The target is an AlpA phage transcriptional regulator from Dethiosulfovibrio: MSLEQAIVDRIVEGAVPRITAEVERKIREEFSLRKEPIPDRLIDAREASTLCGIKRGTWYDLVKGGYAPKAISLSDTLKRWKLSEVMEYIEQRQGLRDIPVK

The starting design is an 85-residue minibinder: GIEEIEEEIDERLEEFAEELLEELMMIYVEEEIEEVMEELREDMEDEDEIEEIIEEALEIAIKLIRQKQKKKIKRLRKEIIAELS

Predicted structure:
């Protein structure tokens, strides 16, 4: 397997599952006539950033800046967020999306 | 009428899905690229060579991802429109 092909495979395998899940979730959320309640649970930065449609680094920047919900520290290195708080943050940002940009 | 409304909804759905797909590809593909570049820098010194390899791989990967996702989005659009019927 060439280096180029190995890199292609890695990009596709790393990105496709996250894109597929998020595309379906956001399309159904935008055009759904009915929603089921989402049970609360703790999620990591990868999942939180995926739900917001941003990079993990950007998610951390937003948390440090006080815009996104504060992390729950399970240890010095293990950070989690409540799904409900991340979803509430997303809903607030949707309201800001309706504001005209100058 | 009603058929015109469903066609308008499907058109809006297609536009939303295309914009969403491009946005998500830019985010998640770029994240994978950054990780790959960091790993390549551990083994390679020539930054121009690294960028050339990545640029070629990126073009191929984006085409593959777009193809796969457009098929899935087409099926999803049919499901959503059927649910509105």
């Amino acid at each position: 397997m060439s280096l180029e092909q190995a890199i292609v495979d890695r990009i596709v395998e790393g990105a496709v599952p996250r894109i597929t899940a998020e595309v379906e979730r956001k399309i159904r959320e935008e055009f759904s006539l009915r929603k089921e309640p989402i049970p609360d649970r703790l999620i990591d930065a990868r999942e939180a950033s995926t739900l917001c449609g941003i990079k993990r680094g950007t998610w951390y920047d937003l948390v440090k800046g006080g815009y996104a919900p504060k992390a729950i520290s399970l240890s010095d290195t293990l950070k989690r967020w409540k799904l409900s708080e991340v979803m509430e943050y997303i809903e607030q940002r949707q309201g800001l999306r309706d504001i005209p940009v100058k | 009428g009603i058929e015109e409304i469903e066609e308008e909804i499907d058109e809006r759905l297609e536009e939303f899905a295309e914009e969403l797909l491009e946005e998500l590809m830019m985010i998640y593909v770029e994240e994978e690229i950054e990780e790959v570049m960091e790993e390549l820098r551990e083994d390679m010194e020539d930054e121009d060579e690294i960028e050339e390899i990545i640029e070629e791989a990126l073009e191929i990967a984006i085409k593959l991802i777009r193809q796969k996702q457009k098929k899935k989005i087409k099926r999803l659009r049919k499901e959503i429109i059927a649910e509105l019927s």

The site is a helical stretch of the target, from Leu3 to Phe31. Its greasy face includes Ile7, Ile11, Ile19, Val23 and Ile27, bordered by charged residues such as Glu4, Arg10, Arg18 and Arg28. The binder lays two helices along it. All structures and effects here are computed, so real binding may differ.

Q: What happens with arginine 12 to serine, tyrosine 28 to phenylalanine, glutamate 39 to histidine and glutamate 83 to glutamine?

A: The mutant is predicted to be tolerated, with no clear gain, so the starting design remains the working design. Binder Phe28 still rests on target Arg18 and Ile19, but lacks tyrosine's hydrogen bond to the target's Thr50 backbone. Salt bridges to target Arg10 and Arg28 also go, suggesting that these exposed polar contacts are individually dispensable.

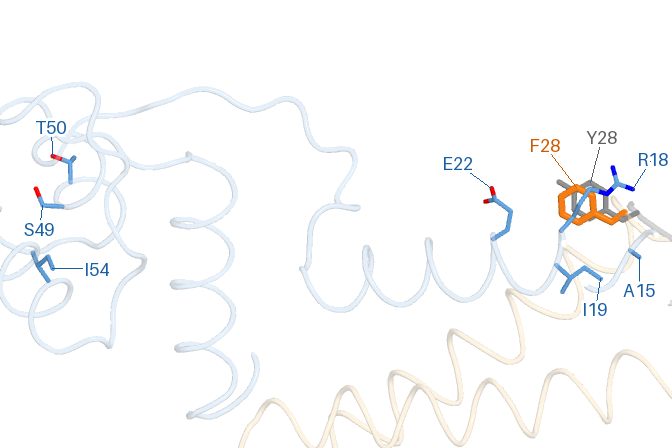
Tyrosine 28 to phenylalanine near target Arg18, Ile19 and Thr50, with the old side chain gray, the new one orange and target residues blue. The close-ups each come from a single predicted structure, whose polar contacts are dashed; the text counts only contacts that most of the models share.

Q: What about glutamate 32 to tyrosine, glutamate 39 to aspartate, isoleucine 53 to phenylalanine and leucine 76 to methionine?

A: Predicted affinity decreases sharply. Both new rings find contacts, with binder Tyr32 reaching target Ala15 and Arg18, and binder Phe53 covering target Leu3 and Glu4. However, binder Met76 loses leucine's contact with target Arg28. That may matter, though no mutation is tested alone.

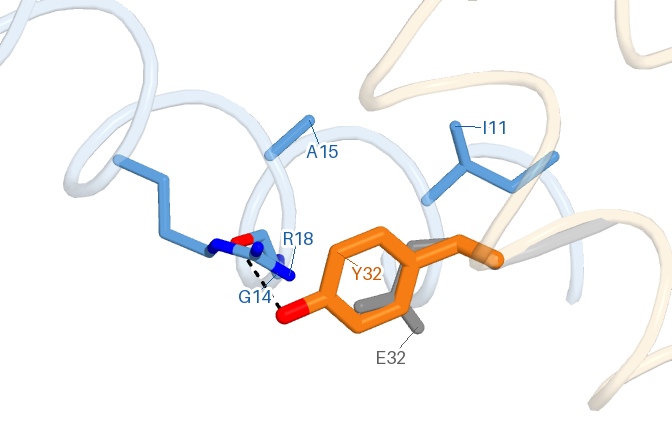
Glutamate 32 to tyrosine near target Gly14, Ala15 and Arg18, with the old binder overlaid on the new pose.

Q: How do leucine 13 to methionine, valine 36 to isoleucine, isoleucine 54 to valine and leucine 64 to isoleucine fare?

A: This set is expected to help, and all four mutations enter the working design. Binder Ile36, one carbon larger than valine, keeps target Ile7 and Arg10 and adds Ile11. The other three keep their previous contacts, while binder Ile33 and Ile53 settle against target Ile11 and Leu3. Snugger hydrophobic packing is a plausible reason for the gain.

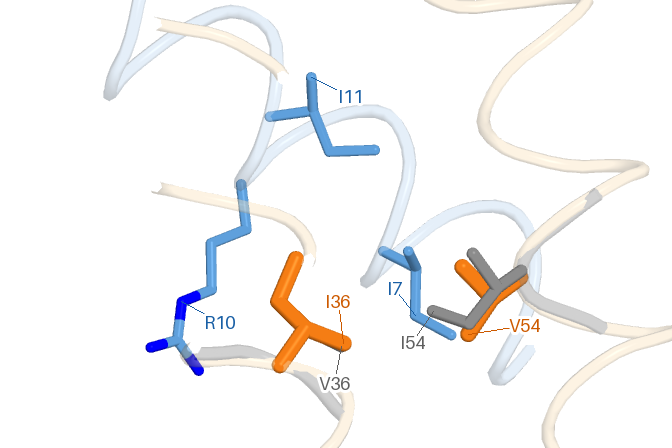
Valine 36 to isoleucine and isoleucine 54 to valine beside target Ile7, Arg10 and Ile11.

Q: What comes of isoleucine 9 to tryptophan, glutamate 23 to glutamine, tyrosine 28 to tryptophan and lysine 72 to histidine?

A: Predicted affinity hardly moves, and the mutant is set aside. Binder Trp9 reaches target Ile27 and Phe31, but binder Arg12 and Phe16 lose Phe31, so coverage seems merely to change hands. Binder Trp28 holds most of tyrosine's contacts, and His72 trades a hydrogen bond to target Thr20 for one to target Glu24.

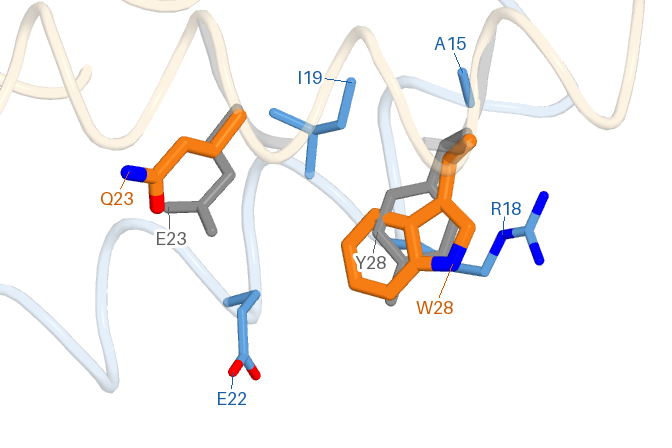
Tyrosine 28 to tryptophan and glutamate 23 to glutamine near target Arg18, Ile19 and Glu22, with the old binder overlaid on the new pose.

Q: And tyrosine 28 to aspartate, isoleucine 53 to glutamine, glutamine 69 to asparagine and leucine 76 to isoleucine?

A: The combination is predicted to be very damaging. Binder Asp28 forms a salt bridge with target Arg18, but binder Glu31 loses its own, and a charge now sits against the target's greasy Ile19. Binder Asn69 still hydrogen bonds to target Thr20 but misses Ile19. Binder Ile76 lets go of target Ile27 and Arg28. Thinner hydrophobic cover is a likely cost.

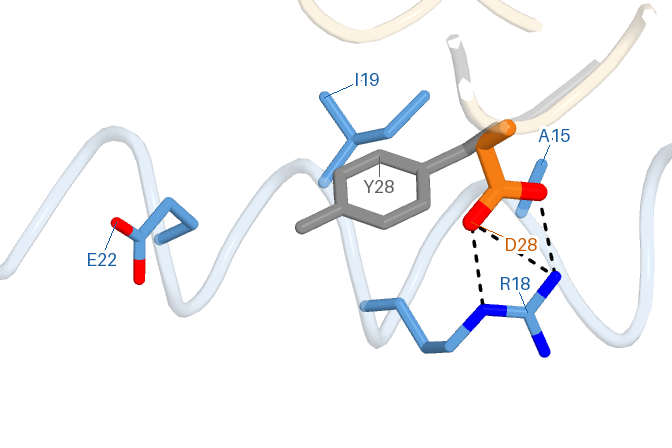
Tyrosine 28 to aspartate near target Ala15, Arg18 and Ile19.

Q: What is the effect of phenylalanine 16 to arginine, tyrosine 28 to aspartate, glutamate 34 to arginine and alanine 57 to glycine?

A: These are expected to hurt badly. No reliable bound arrangement emerges, so there are no new contacts to read. Both binder rings formerly covered hydrophobic residues, Phe16 on target Ile27 and Phe31, and Tyr28 on target Ile19. Asp28 is a suspect, since it also appears in the previous mutant.

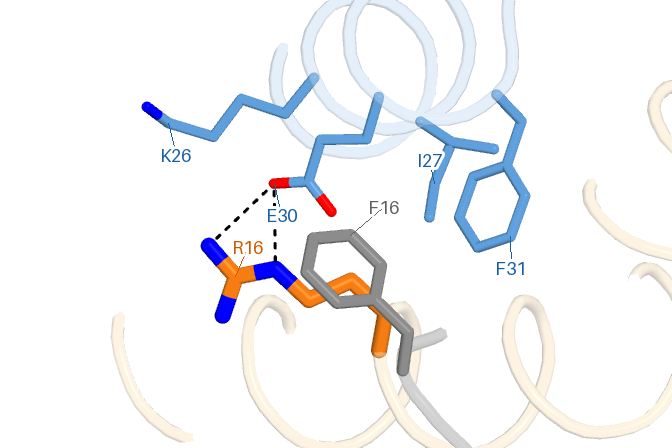
Phenylalanine 16 to arginine near target Ile27, Glu30 and Phe31.

Q: What follows from alanine 17 to leucine, glutamate 19 to glutamine, glutamate 32 to glycine and glutamine 69 to leucine?

A: Predicted affinity decreases. Binder Leu17 gains target Ile27, but Gly32 gives up glutamate's packing on target Ile11 and Gly14 and its salt bridge to Arg18. Binder Leu69 keeps target Ile19 yet cannot hydrogen bond to Thr20, and binder Lys72 loses that bond too. Leaving the threonine's hydroxyl without these partners may contribute.

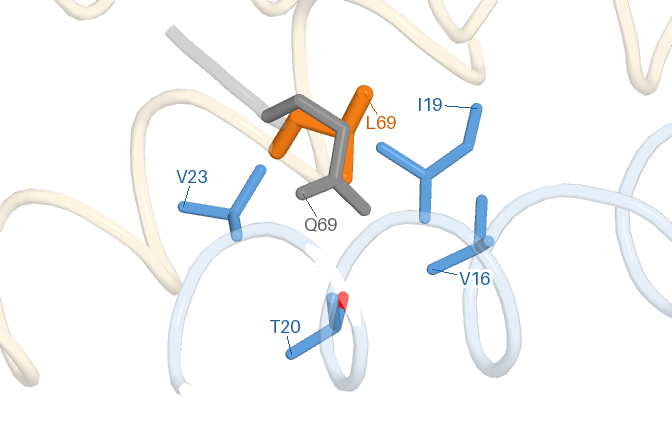
Glutamine 69 to leucine near target Val16, Ile19 and Thr20.

Q: How about alanine 17 to glutamine, leucine 40 to glutamate, glutamate 56 to phenylalanine and glutamine 69 to leucine?

A: The mutant is expected to hurt considerably. Binder Phe56 removes a like-charge pairing with target Glu4, but Glu40 brings a charge near target Leu3. Again, both hydrogen bonds to target Thr20 vanish, although binder Leu69 and Lys72 touch it. Packing alone seems a poor substitute there.

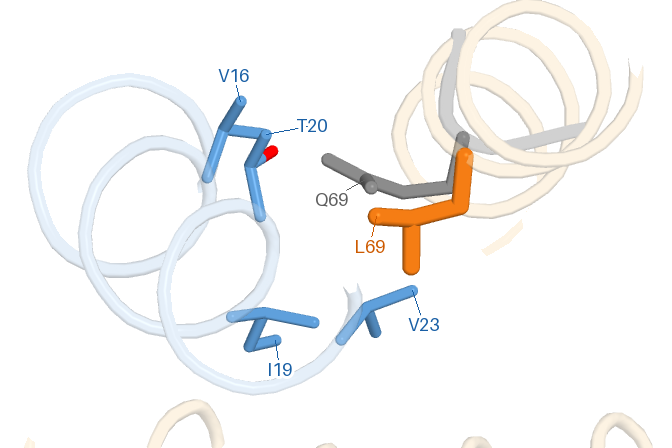
Glutamine 69 to leucine beside target Ile19, Thr20 and Val23.

Q: Where do tyrosine 28 to tryptophan, valine 54 to isoleucine, leucine 76 to isoleucine and glutamate 79 to tyrosine lead?

A: They lead to a large decrease in predicted affinity. Binder Ile76 again retains only target Glu24, and Tyr79 abandons the salt bridge to target Arg28. Trp28 was tolerated earlier and Ile54 restores the starting residue, which points toward the mutations near target Arg28. Isoleucine branches closer to the backbone than leucine and may lack the reach.

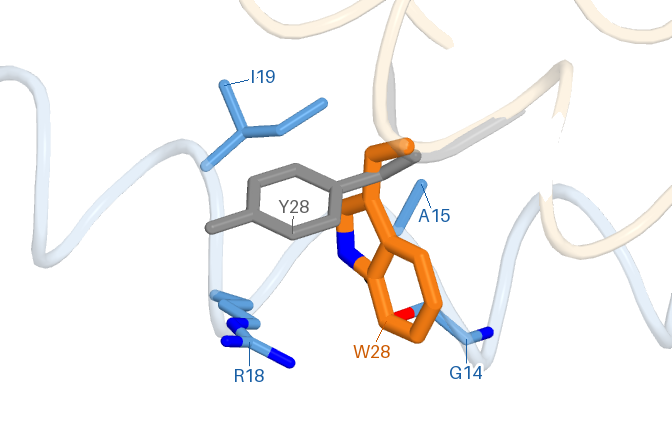
Tyrosine 28 to tryptophan near target Arg18 and Ile19, with the old binder overlaid on the new pose.

Q: What do phenylalanine 16 to arginine, isoleucine 36 to valine, leucine 58 to valine and isoleucine 65 to methionine do?

A: They are predicted to be strongly damaging, and the binder shifts on the target. Binder Arg16 keeps the ring's partners and adds a salt bridge to target Glu30. However, binder Val36 loses target Ile11 and binder Met65 loses target Val12, so the trouble may lie in looser packing around that hydrophobic pair.

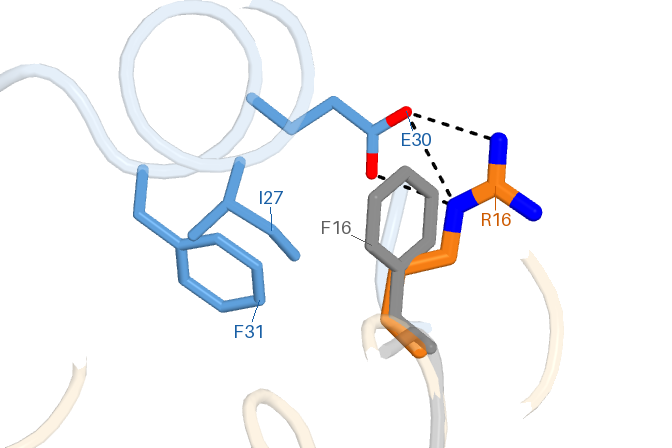
Phenylalanine 16 to arginine near target Ile27, Glu30 and Phe31, with the old binder overlaid on the new pose.

Q: What happens with isoleucine 36 to aspartate, leucine 40 to tryptophan, glutamate 56 to isoleucine and alanine 57 to arginine?

A: This set is expected to hurt. Two salt bridges appear, from binder Asp36 to target Arg10 and from binder Arg57 to target Glu4. Yet position 36 no longer covers target Ile7 and Ile11, and binder Trp40 and Ile56 find no lasting partner. The ion pairs apparently do not repay the lost packing.

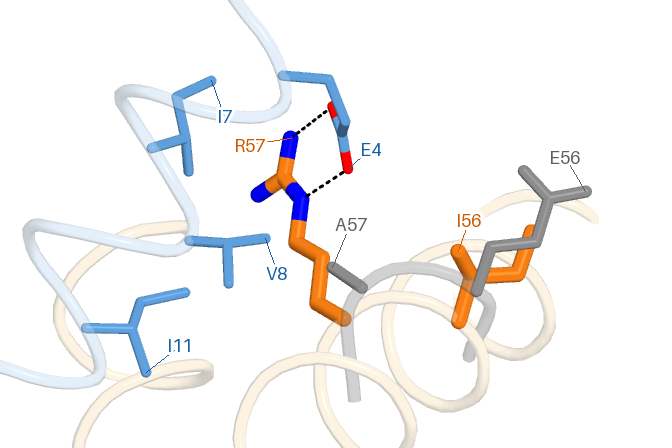
Alanine 57 to arginine and glutamate 56 to isoleucine near target Glu4, Ile7 and Ile11, with the old binder overlaid on the new pose.

Q: What about alanine 17 to glycine, leucine 21 to valine, isoleucine 33 to valine and aspartate 46 to glutamate?

A: The predicted effect is neutral, and nothing is carried forward. Binder Val33 still meets target Ile11, and the other three positions have little or no target contact. Binder Lys72 loses its hydrogen bond to target Thr20, so that bond alone looks dispensable.

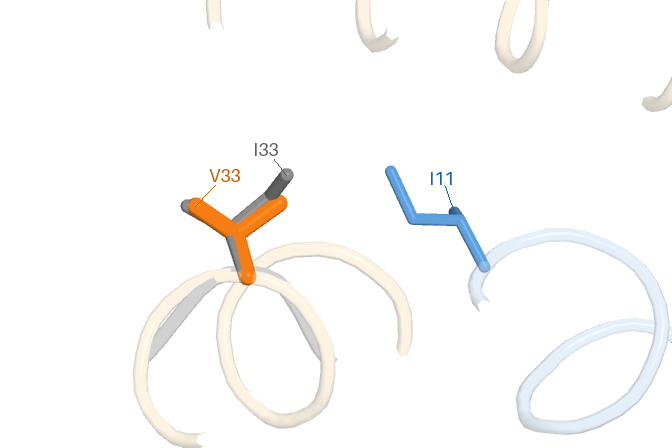
Isoleucine 33 to valine beside target Ile11, with the old binder overlaid on the new pose.

Q: How do glutamate 56 to arginine, leucine 58 to glutamate, lysine 63 to proline and lysine 68 to aspartate fare?

A: The mutant is predicted to be advantageous and becomes the working design. Binder Arg56 replaces a like-charge pairing with a salt bridge to target Glu4, and binder Ile60 now leans on Glu4 too. The other three hardly meet the target, making the charge reversal at 56 the likeliest cause, though it is not isolated. Proline usually strains a helix, so Pro63 may simply be a passenger.

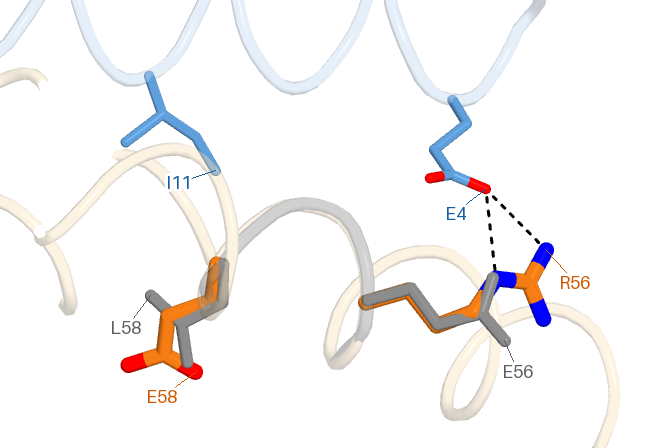
Glutamate 56 to arginine and leucine 58 to glutamate near target Glu4 and Ile11.

Q: And tyrosine 28 to phenylalanine, glutamate 35 to leucine, glutamate 39 to isoleucine and glutamine 69 to histidine?

A: Here predicted affinity decreases. Binder His69 moves to target Val23, giving up Ile19 and the Thr20 hydrogen bond, while binder Ile39 drops the salt bridge to target Arg10. Phe28 and the loss of that bridge were both tolerated before, so position 69 is the stronger suspect.

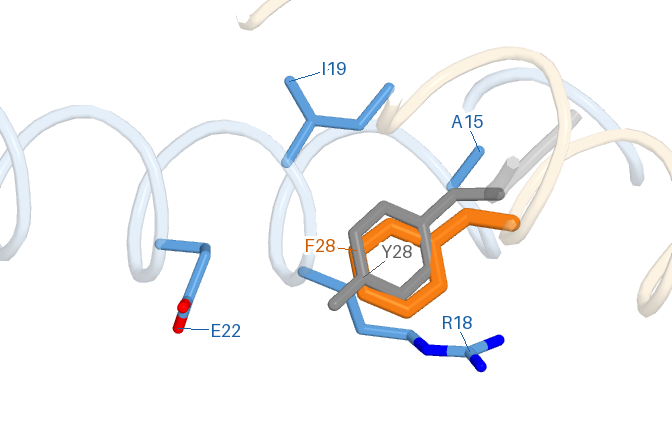
Tyrosine 28 to phenylalanine near target Ala15, Arg18 and Ile19.

Q: What comes of phenylalanine 16 to arginine, methionine 25 to isoleucine, tyrosine 28 to histidine and alanine 57 to glycine?

A: These are predicted to be tolerated, leaving the working design unchanged. Binder His28 keeps a ring on target Arg18 and Ile19 and hydrogen bonds to Glu22. Binder Arg16 lies along target Ile27 and Phe31 and pairs with Glu30, while Gly57 only grazes the target. Arg16 and Gly57 therefore need not be harmful in themselves.

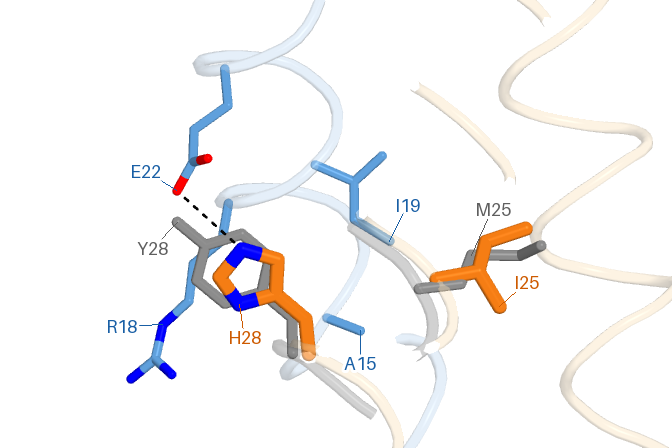
Tyrosine 28 to histidine and methionine 25 to isoleucine near target Arg18, Ile19 and Glu22.

Q: What is the effect of arginine 12 to phenylalanine, leucine 20 to glutamate, valine 54 to methionine and arginine 56 to lysine?

A: Predicted affinity holds steady, so the mutant is not adopted. Binder Phe12 takes over target Glu30 and Phe31 from binder Phe16. Binder Glu20 trades packing for a salt bridge to target Lys26, and Met54 reaches target Ile7. Binder Lys56 only brushes target Glu4, so either gains offset the lost bridge or avoiding repulsion is what counts.

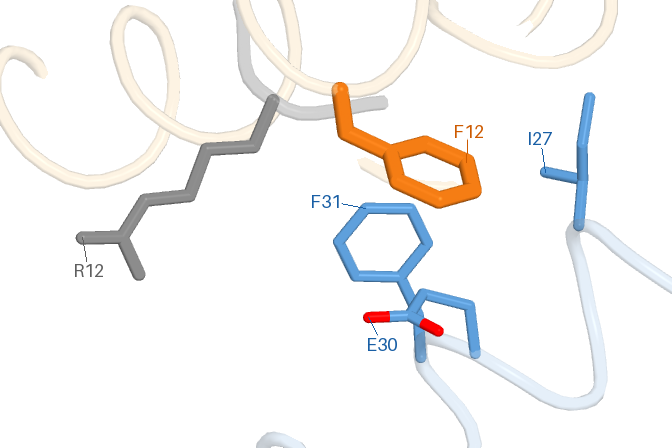
Arginine 12 to phenylalanine near target Ile27, Glu30 and Phe31.

Q: What do leucine 21 to isoleucine, alanine 57 to glutamate, isoleucine 65 to tryptophan and leucine 76 to methionine do?

A: They are expected to hurt severely, and no trustworthy pose is found. Judging from the old contacts, binder Glu57 would put an acid against target Ile7 and Val8, near Glu4, and Trp65 might crowd target Val12 and Val16. Binder Leu76 is also replaced, and the blame cannot be divided.

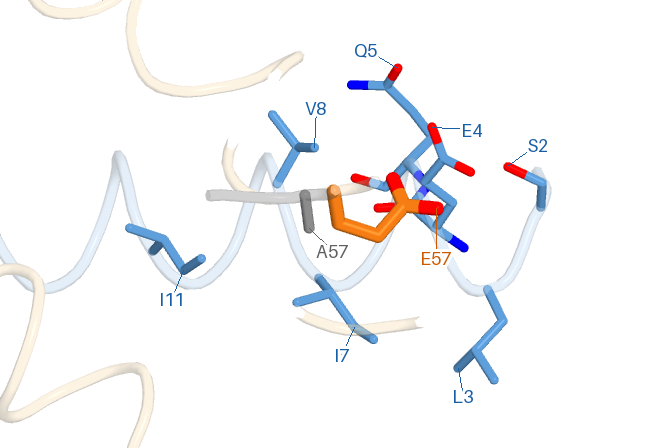
Alanine 57 to glutamate near target Glu4, Ile7 and Val8, with the mutant overlaid on the earlier design's pose.

The best design overall combines Met13, Ile36, Val54 and Ile64 with Arg56, Glu58, Pro63 and Asp68, and is predicted to bind better than the start: GIEEIEEEIDERMEEFAEELLEELMMIYVEEEIEEIMEELREDMEDEDEIEEIVERAEEIAIPIIRQDQKKKIKRLRKEIIAELS

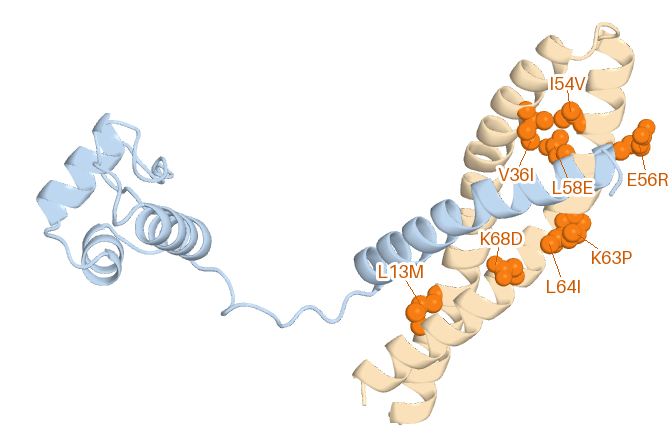
The final complex, with the target pale blue, the binder pale orange and side chains that differ from the start as orange spheres.

The predictions favor continuous hydrophobic cover along the target helix. Binder Ile36 sits on target Ile7 and Ile11, binder Ile64 and Ile65 on target Val12, and binder Leu76 on target Glu24, Ile27 and Arg28. Every mutant that replaces Leu76 fares far worse, though always alongside other mutations. Binder position 28 suits a ring over target Arg18 and Ile19, while glutamine at 69 combines packing on target Ile19 with a hydrogen bond to Thr20.

At the edges, the predictions favor a positive residue at binder position 56, facing target Glu4, and allow more freedom around target Phe31. They disfavor aspartate at binder positions 28 and 36, long charged side chains at 57, and swapping Ile65 for methionine or tryptophan. New salt bridges appear most useful when they leave the central hydrophobic packing intact.